Interviewer: The target is the SET domain of the human histone-lysine N-methyltransferase PRDM7. Where does the binder sit?

Designer: Across several strands and their adjoining loops, with a helix at the edge of the site. All structures and outcomes here are a structural model's predictions, unverified by measurement.

Interviewer: The target sequence is: PGLRIGPSGIPQAGLGVWNEASDLPLGLHFGPYEGRITEDEEAANSGYSWLITKGRNCYEYVDGKDKSSANWMRYVNCARDDEEQNLVAFQYHRQIFYRTCRVIRPGCELLVWSG

The starting design, a 94-residue minibinder, is: GKTRIQRLLEEFGKTDEKAQIAEAYRNATTQEEKELVLVALMKAILRFAKENGVRPSVELIKEVLNAFLEFLIEDGDDPEFHWIPLFPLPKPDQ

The two are predicted to dock like this:
């Protein structure tokens, strides 16, 4: 029991991640987000990257485009609004983590930070 | 040359809202409180950008992160050991 990868509830978003077994408590962390570390700006366009700051005007990306270098977090979709959002993304120790920002019931899709 | 985004951030820097957020950061005593202030700063900048016709971009996200670092460093916080909130990169897969 736990998380499952399956079709997203967001139209045309492909796969997503669903909580199926039990409540996920507030403040639970997942991570780190795995992917290829690169300074190549083209990584920003992959659809699977997070920007990491290394200092003022000093950046890199963790790019989960290649499934062989990524983990399940690459399948977590972004929320369309604050009401459906249940995860917030953070950088810690130059790695990317998701933290639950509310209790996530079984049957709910994991959705990170809305724009 | 300053970019449009740099000018936007300069104008945001003059607002009462930015001053209130900066004061809140200095007064925060736990990492959790500091995280909430940084989230508020990020949301304030994104709202200000939207009001001024600036849509999210990699450049805007980089400037938000620079603003976070300024708060952390001024307060003597080590960015390696603080939770820095992030906004997703614009998605090209639509």
């Amino acid at each position: 029991p736990g998380l499952r990868i399956g079709p997203s509830g967001i139209p045309q978003a492909g796969l997503g991640v669903w909580n199926e077994a039990s409540d996920l408590p507030l403040g639970l962390h997942f991570g780190p987000y795995e992917g290829r570390i690169t300074e190549d700006e083209e990584a920003a366009n992959s659809g699977y990257s997070w920007l990491i700051t290394k200092g003022r005007n000093c950046y890199e990306y963790v790019d989960g485009k290649d499934k062989s270098s990524a983990n399940w977090m690459r399948y977590v979709n972004c929320a369309r609004d604050d009401e459906e959002q249940n995860l917030v993304a953070f950088q810690y120790h130059r790695q990317i983590f998701y933290r639950t920002c509310r209790v996530i019931r079984p049957g709910c899709e994991l959705l990170v930070w809305s724009g | 040359g300053k970019t449009r985004i740099q000018r936007l951030l300069e104008e945001f820097g003059k607002t009462d809202e930015k001053a209130q957020i900066a004061e809140a950061y200095r007064n925060a005593t736990t990492q959790e409180e500091k995280e909430l202030v940084l989230v508020a700063l990020m949301k304030a900048i994104l709202r200000f950008a939207k009001e001024n016709g600036v849509r999210p971009s990699v450049e805007l996200i980089k400037e938000v992160l620079n603003a976070f670092l300024e708060f952390l460093i001024e307060d003597g916080d080590d960015p390696e050991f603080h939770w820095i909130p992030l906004f997703p990169l614009p998605k090209p897969d639509q």

Designer: It meets the target through its third and fourth helices and a long tail loop. It serves as the reference until a variant beats it, and only then do changes carry forward.

Interviewer: Do V58M and K62Y damage predicted binding?

Designer: They do, severely. Binder Lys62, in the fourth helix, forms a salt bridge with target Glu41. Tyrosine still lies against target Leu51 and Tyr59, but offers Glu41 only a hydrogen bond. Losing the charge pair may hurt, though binder Met58, now pressing on target Ala44 and Tyr61, could contribute.

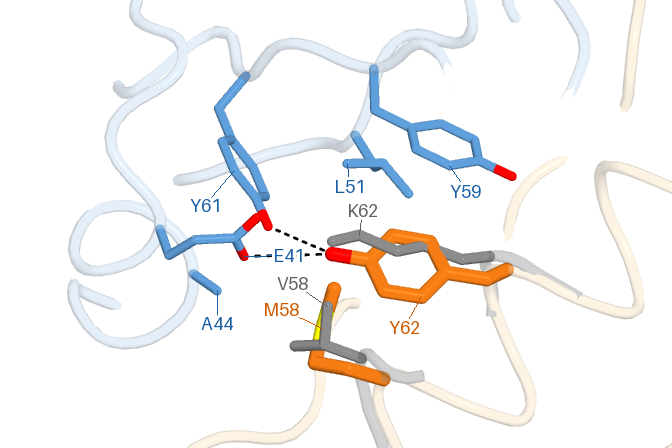
K62Y and V58M (old side chains gray, new orange) with target Glu41, Ala44, Leu51, Tyr59 and Tyr61 (blue). Dashes in these pictures mark polar contacts in a single prediction; the text goes by what most predictions agree on, which may be fewer bonds.

Interviewer: In which direction do N66D, H82V, L86A and P88S push modelled binding?

Designer: Nowhere much; it stays put. Binder Asp66 loses the hydrogen bonds to target Asn57 but keeps one to Tyr59. In the binder's tail, Ala86 retains its backbone pairing with target Ala89, and position 82 remains peripheral. Binder Ser88 gives up target Cys78 and Trp113 for a hydrogen bond to the Ser49 backbone, which may compensate.

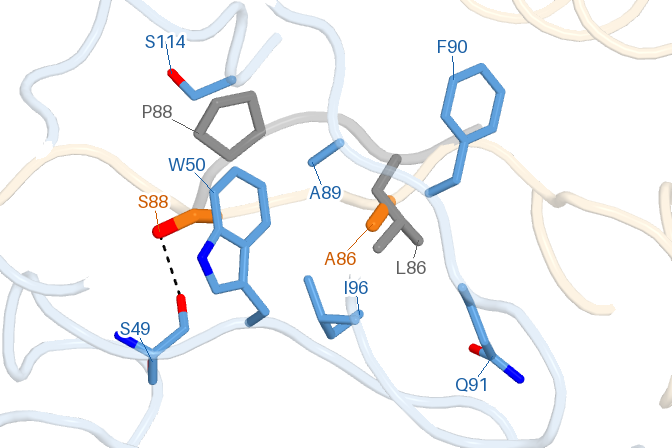
L86A and P88S with target Ser49, Trp50, Ala89, Phe90 and Gln91.

Interviewer: Do N66D and W83Y make it bind better?

Designer: No, it is predicted to bind worse. The binder's Trp83 nestles among target His29, Phe90, Tyr92 and Phe97, and the smaller tyrosine misses Phe97. Binder Asp66 gains a salt bridge to target Arg56 but again loses Asn57. Since the previous variant tolerates N66D, the smaller ring is the likelier cause.

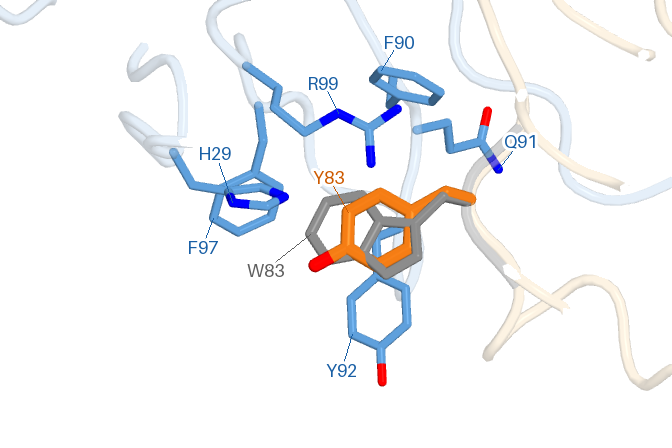
W83Y with target His29, Phe90, Tyr92 and Phe97.

Interviewer: Would E35Q, M42L, E70D and K91P count as affinity-maturing?

Designer: No, predicted affinity stays flat. In the binder's third helix, Gln35 turns a salt bridge with target Arg99 into a hydrogen bond, while binder Glu32 takes over the bridge. Binder Leu42 keeps target Trp113, and binder Asp70 keeps target Arg56. Such conservative exchanges seem tolerated, even with binder Pro91 dropping a hydrogen bond to the target's Gly47 backbone.

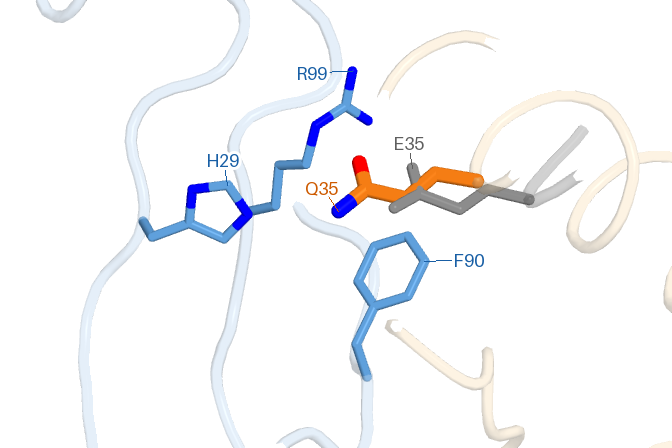
E35Q with target His29, Phe90 and Arg99.

Interviewer: Assess whether E80W, F81M, P85W and L89S damage binding.

Designer: They do; computed binding suffers greatly. Binder Glu80 holds target His93 by hydrogen bonds and Arg94 by a salt bridge, whereas tryptophan moves over to target Thr53 through Gly55. Binder Ser89 abandons leucine's seat among target Ala44, Ser49, Trp50 and Tyr61. The tail seems to lose two anchors, although binder Trp85 spreads onto target Val88 and Trp113. Binder position 81 stays marginal.

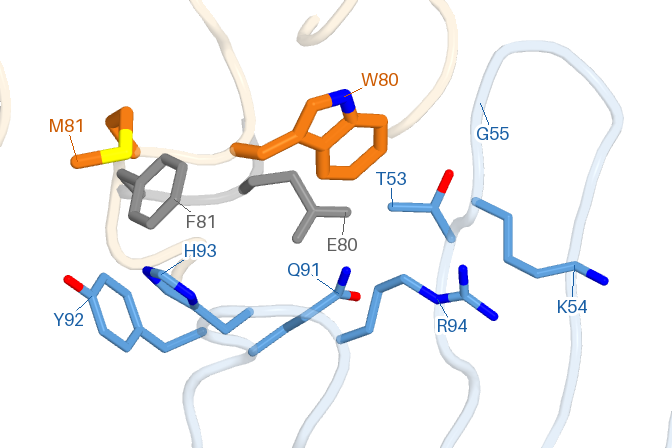
E80W and F81M with target Thr53, Gly55, Tyr92, His93 and Arg94.

Interviewer: Which way do K62F and W83M push predicted binding?

Designer: Sharply downward. Binder Phe62 keeps the contact with target Leu51 and Tyr59 but cannot form a salt bridge with Glu41. Binder Met83 lacks tryptophan's broad ring and loses target Phe97. Both losses echo earlier variants, and either could be responsible.

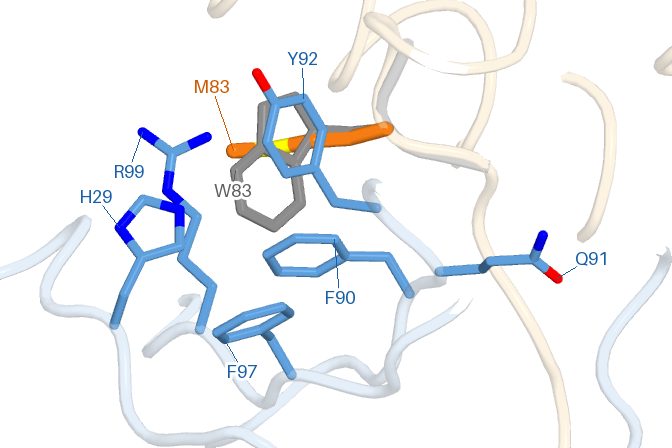
W83M with target His29, Phe90, Tyr92 and Phe97.

Interviewer: Quick question: do N66Q and P88F improve binding?

Designer: No, modelled binding is far worse. The longer Gln66 on the binder still reaches the target's Asn57 backbone but loses the hydrogen bonds to the Asn57 and Tyr59 side chains. Binder Phe88 spreads along target Gly47 through Trp50 and leaves Trp113. Binder Glu80 also loses its backbone pairing with target His93, suggesting a displaced tail.

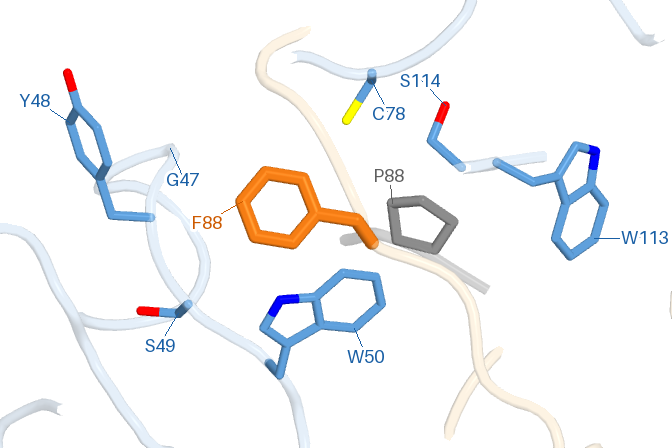
P88F with target Gly47, Tyr48, Ser49, Trp50, Cys78 and Trp113.

Interviewer: Would N66W, F81W, I84F and P92Y mature affinity?

Designer: No, they erode predicted affinity badly. Binder Trp66 rests on target Gly55 and Arg56 with none of asparagine's hydrogen bonds. The binder's other new rings all find partners: Trp81 at target Tyr92 and His93, Phe84 at target Thr53 and Gln91, and Tyr92 at target Gly115. Added bulk apparently cannot replace the polar fit.

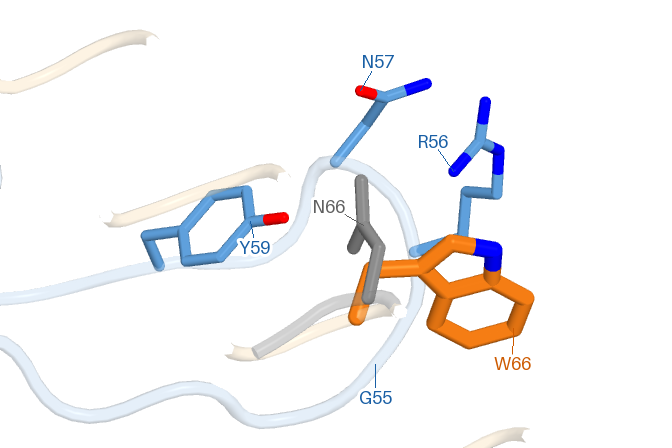
N66W with target Gly55, Arg56, Asn57 and Tyr59.

Interviewer: Do N66D and P92K harm binding?

Designer: They do; predicted binding suffers. Binder Asp66, lacking asparagine's hydrogen-bond donor, again lets go of target Asn57. Near the binder's end, Pro92 touches target Asn45 and Gly47, while lysine keeps only Asn45. Because one variant tolerates N66D, I can't blame it alone.

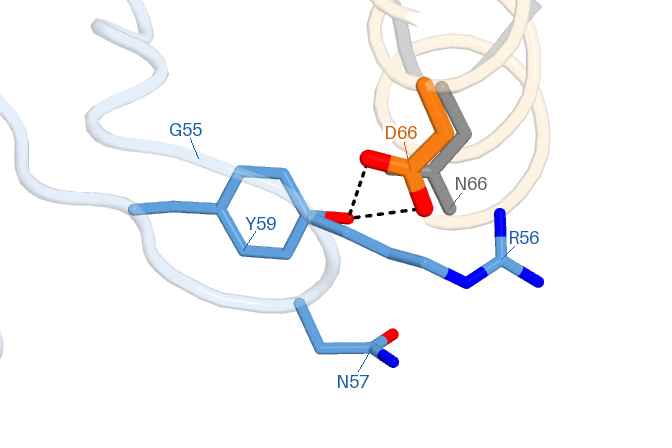
N66D with target Gly55, Arg56, Asn57 and Tyr59.

Interviewer: Where do N66L and P85L send computed binding?

Designer: Far downward. Leucine is close to asparagine in size, but at binder position 66 its side chain cannot hydrogen-bond to target Asn57 or Tyr59. In the tail, Leu85 meets target Val88 instead of Phe90. The result fits a need for polarity at 66, though both changes may matter.

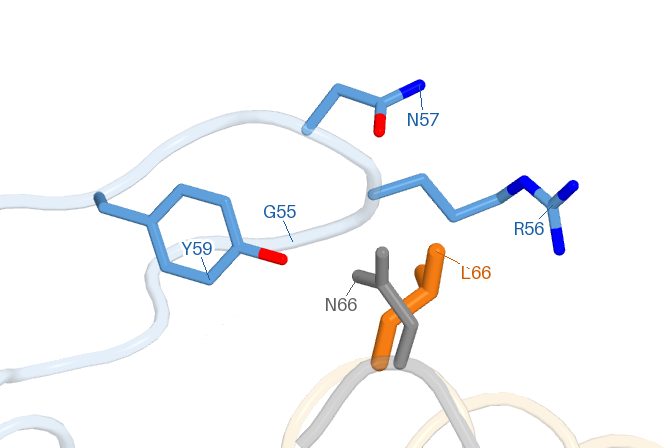
N66L with target Gly55, Arg56, Asn57 and Tyr59.

Interviewer: Does it bind better with E11S, H82N, W83Y and P92K?

Designer: No, it is expected to bind worse. Binder Tyr83 gains a hydrogen bond to target His29 but again misses Phe97. Binder Lys92 leaves target Asn45 and Gly47 for Ala13 and Asn77. Binder positions 11 and 82 have little or no contact, so suspicion falls on the other two changes.

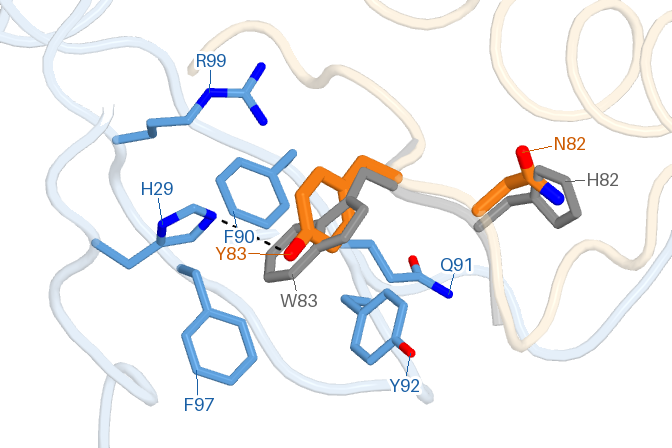
W83Y and H82N with target His29, Phe90, Tyr92, Phe97 and Arg99.

Interviewer: Are E35M and F87M affinity-maturing changes?

Designer: Yes, predicted affinity improves, and this becomes the reference. Binder Met35 stays against target Phe90, while binder Glu32 assumes the salt bridge to target Arg99. A nonpolar side chain plausibly suits that aromatic ring when a neighbour supplies the charge. Binder Met87 leaves target Trp113 and only grazes Trp50, so its part is unclear.

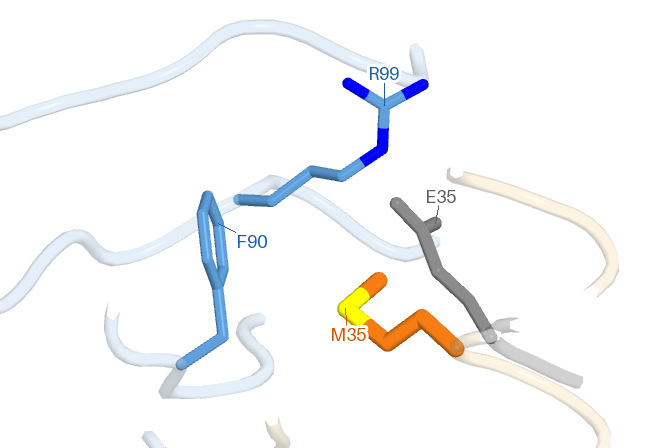
E35M with target Phe90 and Arg99.

Interviewer: On that reference, do Q31V and L69Q damage binding?

Designer: They do; modelled binding drops steeply. Binder Val31 loses only a faint touch on target Tyr92. Binder Gln69 keeps leucine's contact with target Thr53 and Gly55 and adds hydrogen bonds to Thr53 and the Arg56 backbone. These local contacts don't explain the drop, but binder Glu80 detaches from target His93 and Arg94, which might.

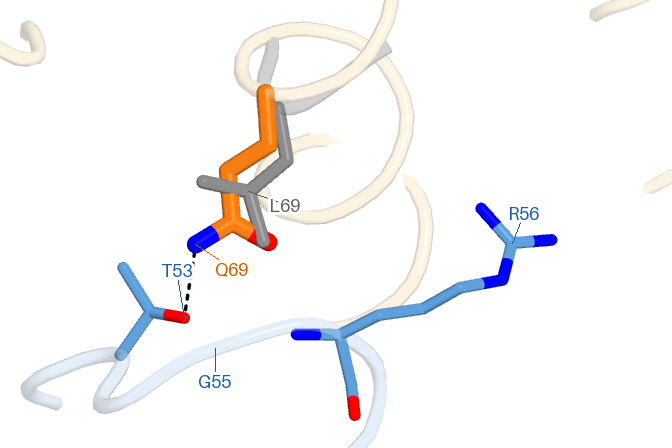
L69Q with target Thr53, Gly55 and Arg56.

Interviewer: In which direction do L46M and H82V push predicted binding?

Designer: Upward, and both join the reference. Binder position 46 has no lasting target contact before or after, and 82 still only brushes target Gln91 and Tyr92. The effect may be indirect: along the binder's third helix, Met35, Val39 and Lys43 gain contact with target Arg99, Phe90 and Trp113, respectively.

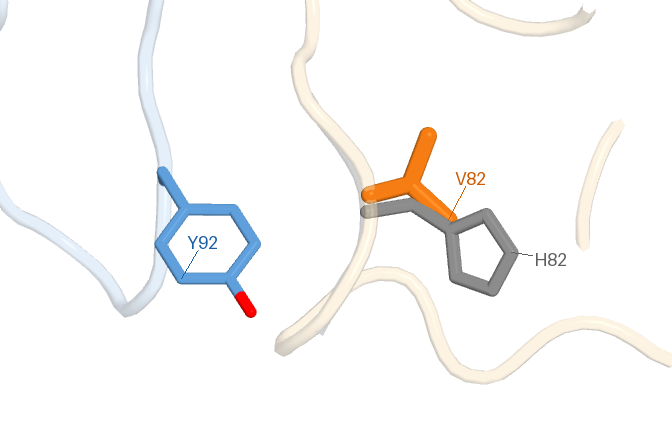
H82V with target Tyr92.

Interviewer: Do M42L, K50R, L69V and E70D make it bind better?

Designer: Yes, computed binding rises slightly, and all four carry forward. Binder Glu70 hardly reaches target Arg56 in the reference, whereas Asp70 lies against it and forms a salt bridge. Binder Val69 keeps target Thr53 and Gly55, binder Leu42 keeps target Trp113, and binder Arg50 skims target Gly115. The bridge may help, but no variant isolates it.

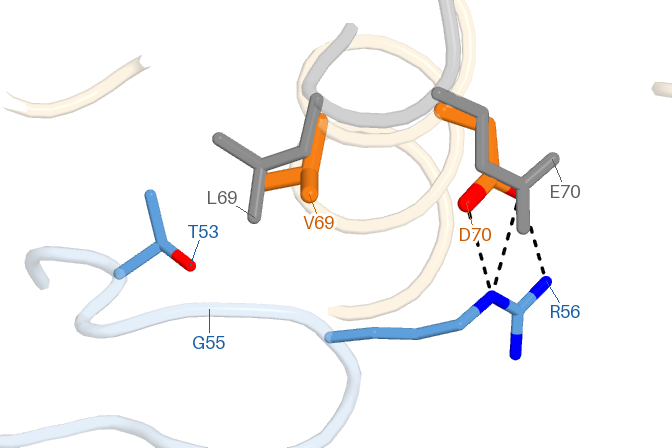
L69V and E70D with target Thr53, Gly55 and Arg56.

Interviewer: Would M35Y, K62Y, N66D and P85I mature affinity?

Designer: No, the prediction is far worse. The binder cannot be placed reliably, so its new contacts are unknown. The replaced residues serve target Phe90, Arg99, Glu41, Asn57 and Tyr59, and disturbing them together may be too much.

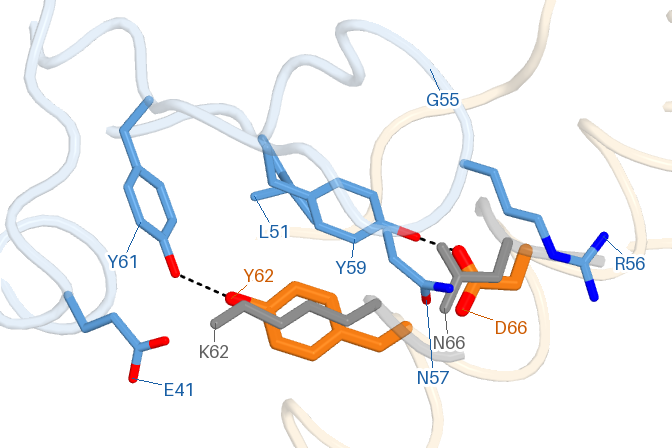
K62Y and N66D with target Glu41, Leu51, Arg56, Asn57 and Tyr59.

Interviewer: Assess whether M35D, K62Y, F81W and W83Q damage binding.

Designer: They do; predicted binding suffers. Binder Asp35 forms a salt bridge with target Arg99 but leaves Phe90, and binder Glu32 loses its own bridge. Binder Tyr62 loses target Glu41 and Leu51, while binder Gln83 loses target His29 and Phe97. New hydrogen bonds from both, and binder Trp81 reaching target Tyr92, apparently fall short of compensating.

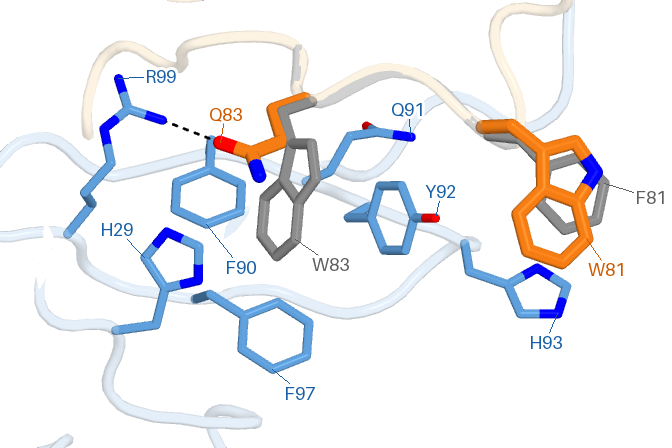
W83Q and F81W with target His29, Phe90, Tyr92, His93, Phe97 and Arg99.

Interviewer: Which design is best overall?

Designer: The one carrying E35M, M42L, L46M, K50R, L69V, E70D, H82V and F87M. It is predicted to be far better than the start, with a confidently modelled interface.

Its sequence is: GKTRIQRLLEEFGKTDEKAQIAEAYRNATTQEEKMLVLVALLKAIMRFARENGVRPSVELIKEVLNAFVDFLIEDGDDPEFVWIPLMPLPKPDQ

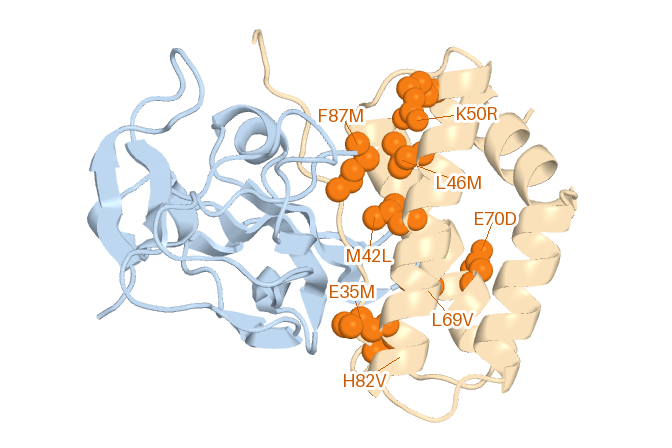
The final complex, with the target pale blue, the binder pale orange and side chains that differ from the start as orange spheres.

Interviewer: What does this target want from a binder?

Designer: In the binder's fourth helix, the predictions favor lysine at 62 for target Glu41, asparagine at 66 for target Asn57 and Tyr59, an aliphatic residue at 69 for target Thr53 and Gly55, and an acid at 70 for target Arg56. In the third helix, they favor nonpolar residues at 35, 39 and 42 against target Phe90 and Trp113, with binder Glu32 answering target Arg99.

In the tail, they favor backbone pairing with target Ala89, Gln91 and His93, supported by binder Glu80. Binder Trp83 fills the aromatic patch out to target Phe97, and binder Leu89 sits by target Trp50 and Tyr61.

Because the changes come in groups, each preference is an inference. Still, the predictions argue against aromatics at binder position 62, longer or nonpolar side chains at 66, smaller ones at 83, and bulky replacements for the prolines at 85, 88 and 92.